# A minibinder against a bacterial stress-response A/B barrel protein

The surface covered by this 81-residue minibinder lay mainly on two helical stretches of a bacterial stress-response A/B barrel domain-containing protein. It mixed nonpolar side chains with polar and charged ones.

Target sequence: MRLTCSLHILQRMQRVKHLGLLQFKEGVSEIQITMCFQALESLKVNIPGLLDLAHGPYAGAEGLNDHFSHAFIMTFEDTKALETYLPHPEHERVKSLVLPHIKKLIVFDFLA

Starting binder: QRNFDPQAQLDRMQRAADDLMARWRRVPGLTDADLRHARSTADFFLDFARKRADTLTEAEFEEIERTMVETVENILREALQ

Modelled complex:
């Protein structure tokens, strides 16, 4: 009897990286920005298959950030987890808290 | 030394949230899910301020309260469209 489970154990697992670049509207304060990222942080507890979340202000020296001041990157265990996240009620709640302060958002998803 | 009471600011924010929800609960066309979303949003702002009460300035408390009211009203207004 052959166990096909062993092939899946040896397979390299690719996660989904969900990268966002944020430009805030003029007049958005530091406390409002802090609130936005605290709302984003709540997703770590509430979203199945969200393995990691990092975020921060632009810290580069090259100036190639095209006015985007902040970024986040989420690591999802697989594509199914990302697909479940996109319509998730907790994601919708966080968008309601964050999007009113955003002038421009770029999202870039990739496998790694 | 502070020249204001952080707990009084938190109490004021709580009353603002409660009053806001009481007014909007009476508006026809809002579902229970809409009102739960709005309450959850208000509670986020209250918790945010509560966790930082020892370091926030009076102006920052006022800004958080203003942002709470604006955000909750936008959510409920969008839900009626």

One stretch presented target residues I31, Q32, T34, M35, Q38 and A39, with S29 in the preceding loop. The other presented R93, S96 and L97. The binder met them with its second and third helices and the connecting loop. Nothing was measured in an assay: all structures and effects on binding were predicted by a model. Each variant made one or two swaps in the binder and was compared with the running best.

## The second helix and its neighbours

The first variant, K51R, replaced a lysine that only grazed target Q38. Predicted affinity was essentially unchanged, and the starting design stayed. Arginine made the same marginal contact, so exchanging one positive side chain for another seemed to matter little here.

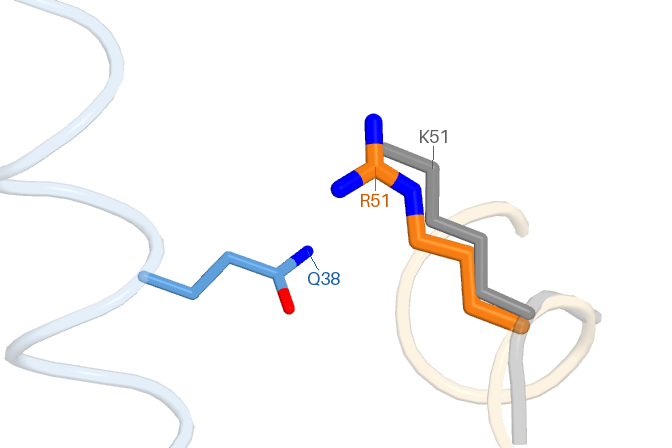
K51R beside target Q38, with the old side chain gray, the new one orange and target residues blue. In every panel, a dashed line is a polar contact in that particular model; the description keeps to bonds found in a majority of the models.

H37Y changed a histidine that rested against target R93. The swap was predicted to improve binding, and the variant became the running best. Tyrosine kept that contact and added hydrogen bonds involving the backbone at target P89 and R93. Binder T41 also gained a hydrogen bond to R93, and binder E60 met target I31. The longer, hydroxyl-tipped ring probably reached backbone groups that histidine could not.

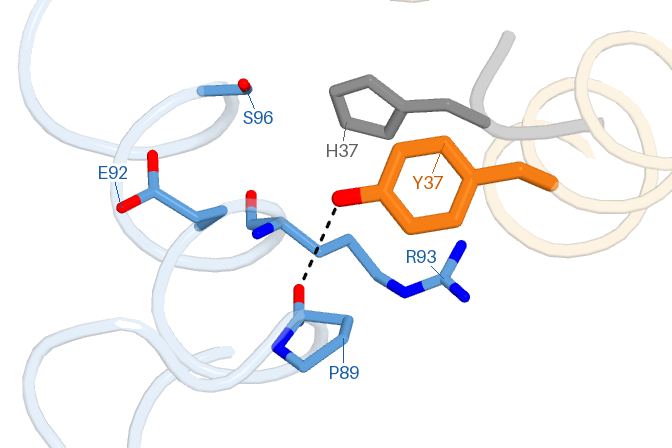
H37Y with target P89, E92, R93 and S96.

F44L and E60D came together. The phenylalanine had lain against target Q38, A39 and L97, and the glutamate against I31. Predicted affinity fell sharply, and neither swap was kept. Leucine touched target R93 instead of the ring's partners, aspartate hardly reached I31, and binder Y37 lost a backbone hydrogen bond. Both shorter side chains may have left gaps, though their effects could not be separated.

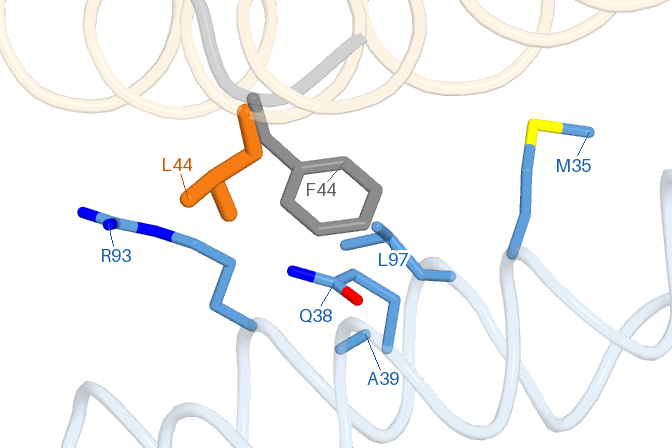
F44L with target M35, Q38, A39, R93 and L97.

Another variant paired Y37H, at the tyrosine bonded to the backbone of target P89 and R93, with E60R, at the glutamate beside target I31. It was predicted to impair binding severely and was dropped. Both new residues still touched the target, but the tyrosine's hydrogen bonds vanished, as did those from binder T41 to R93 and binder E63 to Q32. Undoing H37Y probably cost something, and the charge reversal may have added to it.

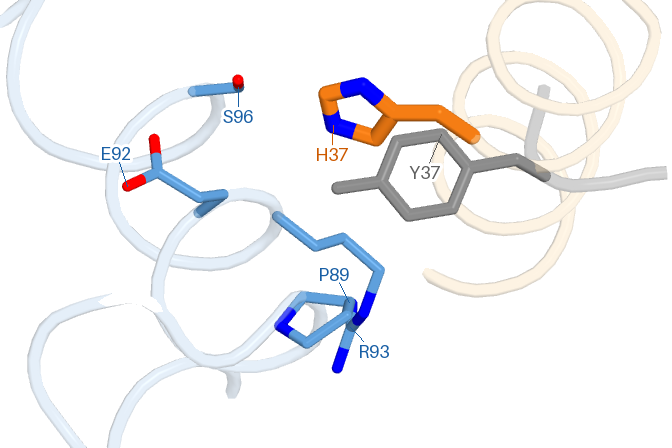
Y37H with target P89, E92, R93 and S96.

## The edge near target S29 and Q32

E63N altered a third-helix glutamate that hydrogen-bonded to target S29 and Q32. Predicted affinity was lower, so the running best stood. Asparagine kept the S29 bond and touched I31 and Q32, but no longer bonded to Q32. Farther away, binder Y37 and T41 lost hydrogen bonds around target P89 and R93, suggesting a shift in how the binder sat.

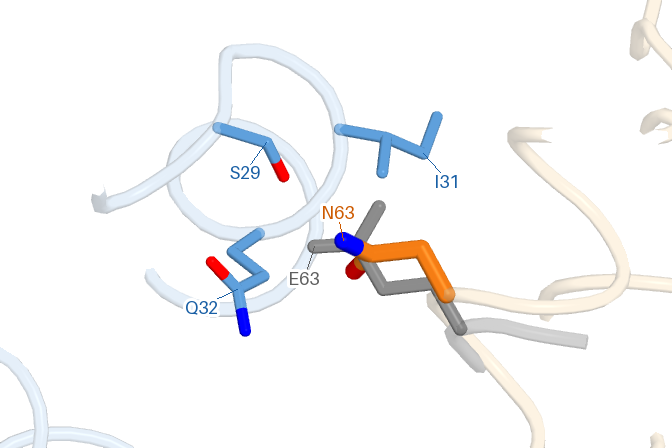
E63N with target S29, I31 and Q32.

E63V put valine in place of the same glutamate, the partner of target S29 and Q32. This made no appreciable difference to predicted binding and was not adopted. Valine gave up those hydrogen bonds and settled against I31 and Q32. Nonpolar contact may have compensated, which would mean the glutamate's bonds were replaceable.

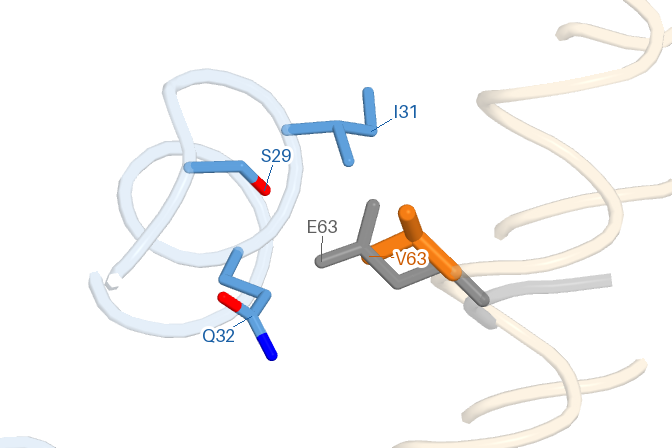
E63V with target S29, I31 and Q32.

## Around target M35 and L97

The next variant combined E63V, again removing the bonds to target S29 and Q32, with F45Y, at a ring touching target M35 and L97. The pair was predicted to improve binding, and both swaps entered the running best. Tyrosine kept the phenylalanine's partners, and valine again met I31 and Q32. Binder T41 regained contact with L97, while it and Y37 lost some hydrogen bonds. Since E63V alone had been neutral, the gain probably came from F45Y or the combination, but the contacts did not explain it.

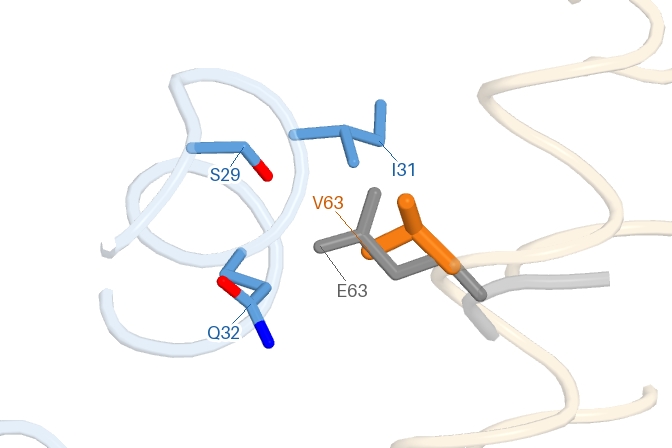
E63V with target S29, I31 and Q32.

T41L replaced a threonine lying against target L97. Predicted affinity rose again, and the swap was carried forward. Leucine spanned target S96 and L97, binder Y37 gained contact with S96 and a hydrogen bond to the E92 backbone, and binder F44 reached M35. Although binder T71 left L97, the larger aliphatic side chain apparently filled this nonpolar region better.

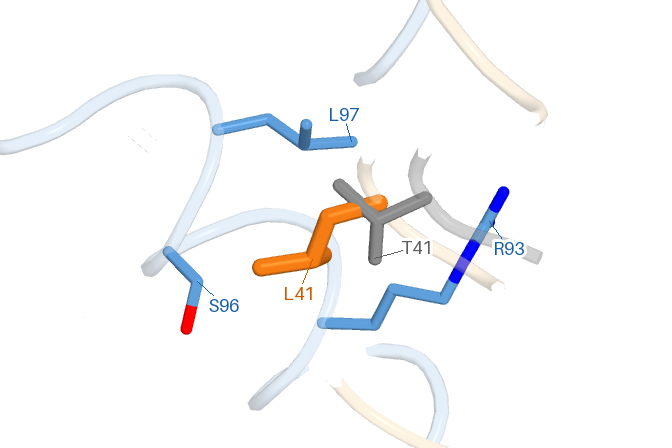
T41L with target R93, S96 and L97.

L41F and F44M then changed both that leucine, on target S96 and L97, and the ring bridging M35, Q38, A39 and L97. The variant was predicted to impair binding and was set aside. F41 added contact with target R93, as did binder S40 through a hydrogen bond, but M44 retained only L97, and binder Y37 lost its hydrogen bonds. Crowding at 41, poorer filling at 44, or both could have been responsible.

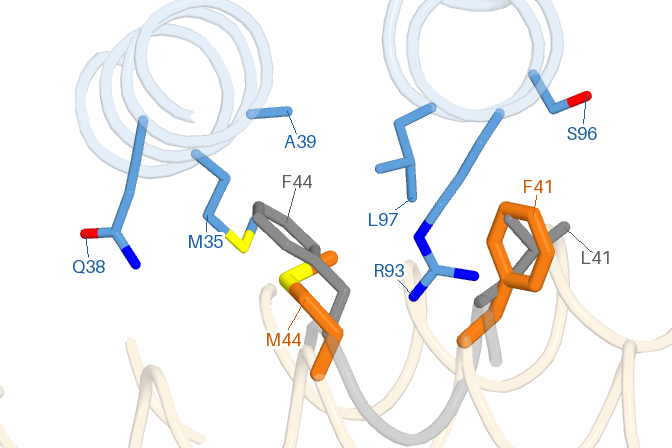
F44M and L41F with target M35, Q38, A39, R93, S96 and L97.

F44H changed only the phenylalanine bridging target M35, Q38, A39 and L97. Predicted affinity declined, and phenylalanine stayed. Histidine hydrogen-bonded to the M35 backbone and still touched A39 and L97, but lost Q38, while binder Y37 lost its bond to the R93 backbone. The new polar bond seemingly could not make up for a smaller, less hydrophobic ring.

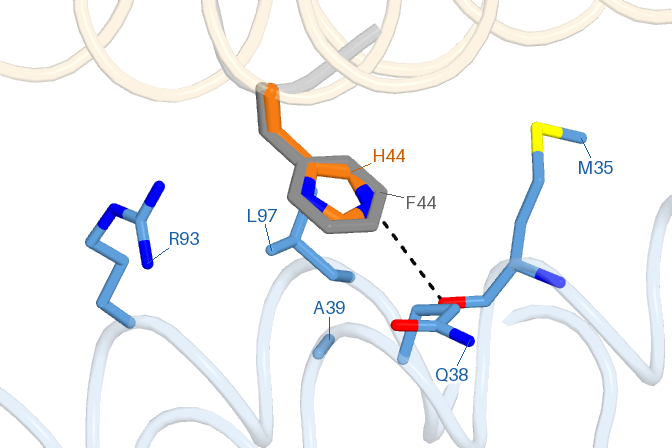
F44H with target M35, Q38, A39, R93 and L97.

## Across both target helices

Y37V was made alongside T67Q. The tyrosine had hydrogen-bonded to target S96 and the backbone of E92 and R93, while the threonine bonded to Q32 and touched M35. Together the swaps were predicted to impair binding, and both were discarded. Glutamine preserved the threonine's contacts and reached target H101, whereas valine made no lasting contact. Losing the tyrosine was the likelier cause, though neither swap was tested alone.

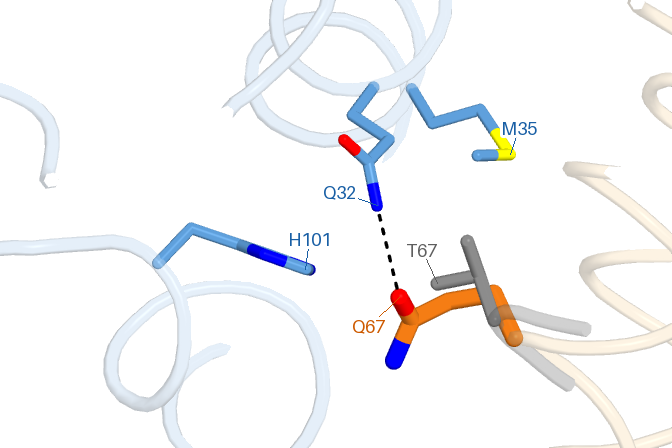
T67Q with target Q32, M35 and H101.

F44K and L56Y replaced the ring over target M35, Q38, A39 and L97 and a loop leucine touching I31. Predicted affinity was far lower, and the variant was rejected. The model could not place the binder reliably, so no new contacts could be read. Burying a charge at 44 was a plausible cause, but the bulkier loop residue may have contributed.

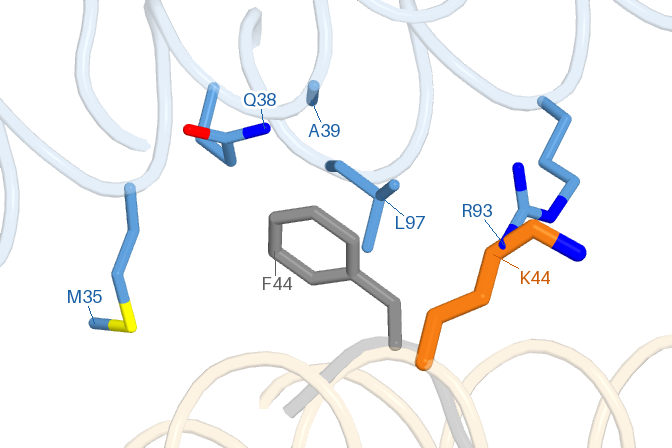
F44K, overlaid on the earlier design's pose, with target M35, Q38, A39, R93 and L97.

## Around target I31

F48K exchanged a phenylalanine covering target I31, T34, M35 and Q38 for lysine. A steep drop in predicted affinity ruled it out. Lysine reached only M35 and Q38, binder R52 lost its hydrogen bond to Q38, and binder T67 left M35. A thin, charged chain was probably a poor cover for this broad, largely nonpolar patch.

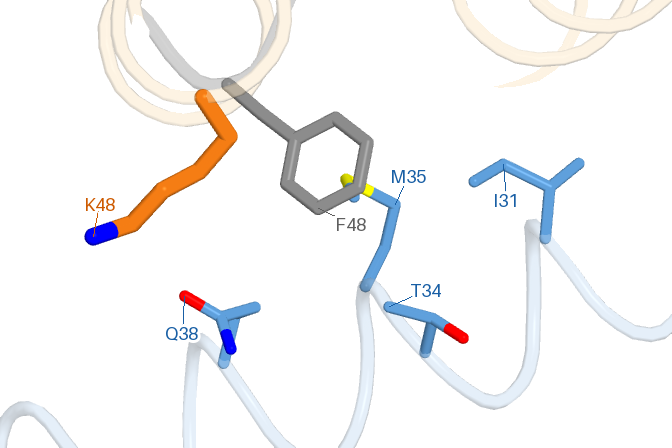
F48K with target I31, T34, M35 and Q38.

I64R changed a third-helix isoleucine nestled against target I31 and M35. The swap was predicted to impair binding greatly and was not retained. No dependable bound arrangement emerged, perhaps because a long, charged side chain could not fit between these hydrophobic partners.

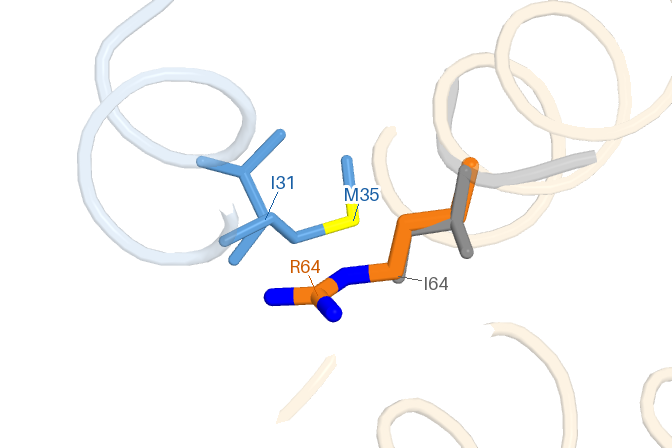
I64R, overlaid on the earlier design's pose, with target I31 and M35.

L56A shortened the loop leucine that touched target I31. Predicted affinity held about level, leaving the running best in place. Alanine had no consistent target contact, suggesting that the leucine added little while binder F48, E60, V63 and I64 also surrounded I31.

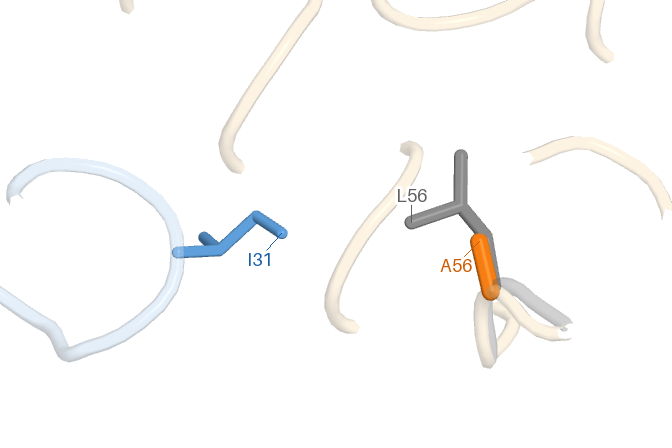
L56A beside target I31.

F48P put proline in place of the ring over target I31, T34, M35 and Q38. Predicted affinity was much lower, and the swap was dropped. Proline touched only M35, binder I64 left that residue, and binder Y37 and R52 lost hydrogen bonds to target R93 and Q38. As with lysine, the missing ring likely mattered, and proline may also have distorted the helix.

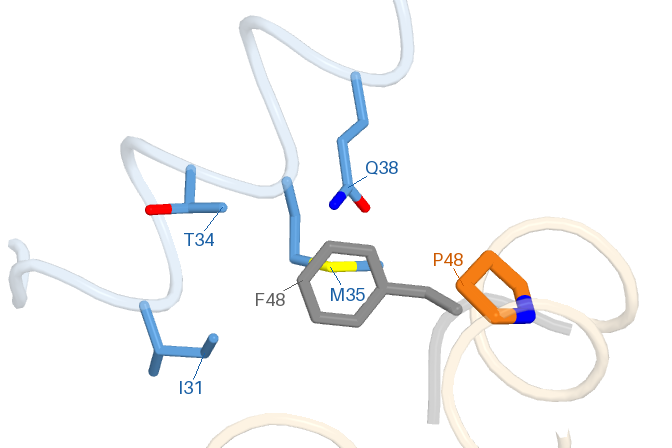
F48P with target I31, T34, M35 and Q38.

## The resulting design

The best design overall carried H37Y, T41L, F45Y and E63V. Its predicted affinity was far higher than the starting binder's, and its interface was modelled with confidence.

Final binder: QRNFDPQAQLDRMQRAADDLMARWRRVPGLTDADLRYARSLADFYLDFARKRADTLTEAEFEVIERTMVETVENILREALQ

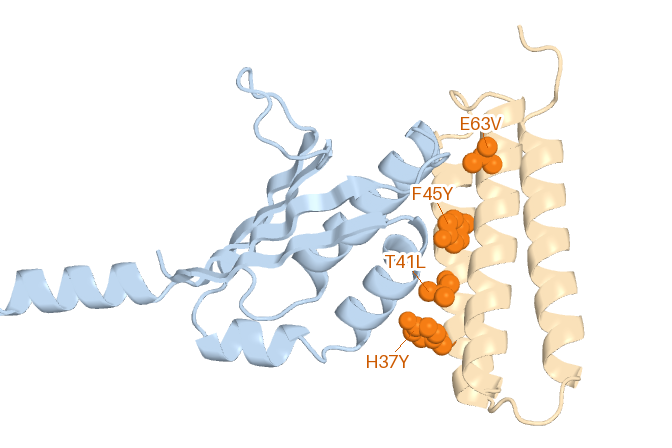
The final complex, with the target pale blue, the binder pale orange and side chains that differ from the start as orange spheres.

## What this target wants

The predictions favored hydrophobic cover over target I31, M35, A39 and L97, supplied by phenylalanines at binder positions 44 and 48, isoleucine at 64 and leucine at 41. They also favored tyrosine at 37, reaching target S96 and the backbone of E92 and R93, and tyrosine at 45, whose benefit was seen only alongside V63. Binder R52 and T67 hydrogen-bonded to target Q38 and Q32, though their individual worth was not established.

The edges were more tolerant in the model: 51 accepted arginine, 56 alanine, and 63 valine, though not asparagine. The predictions argued against charge at 48 or 64, proline at 48, and giving up the tyrosine at 37. Every variant that replaced F44 also had lower predicted affinity, even when the newcomer made a hydrogen bond.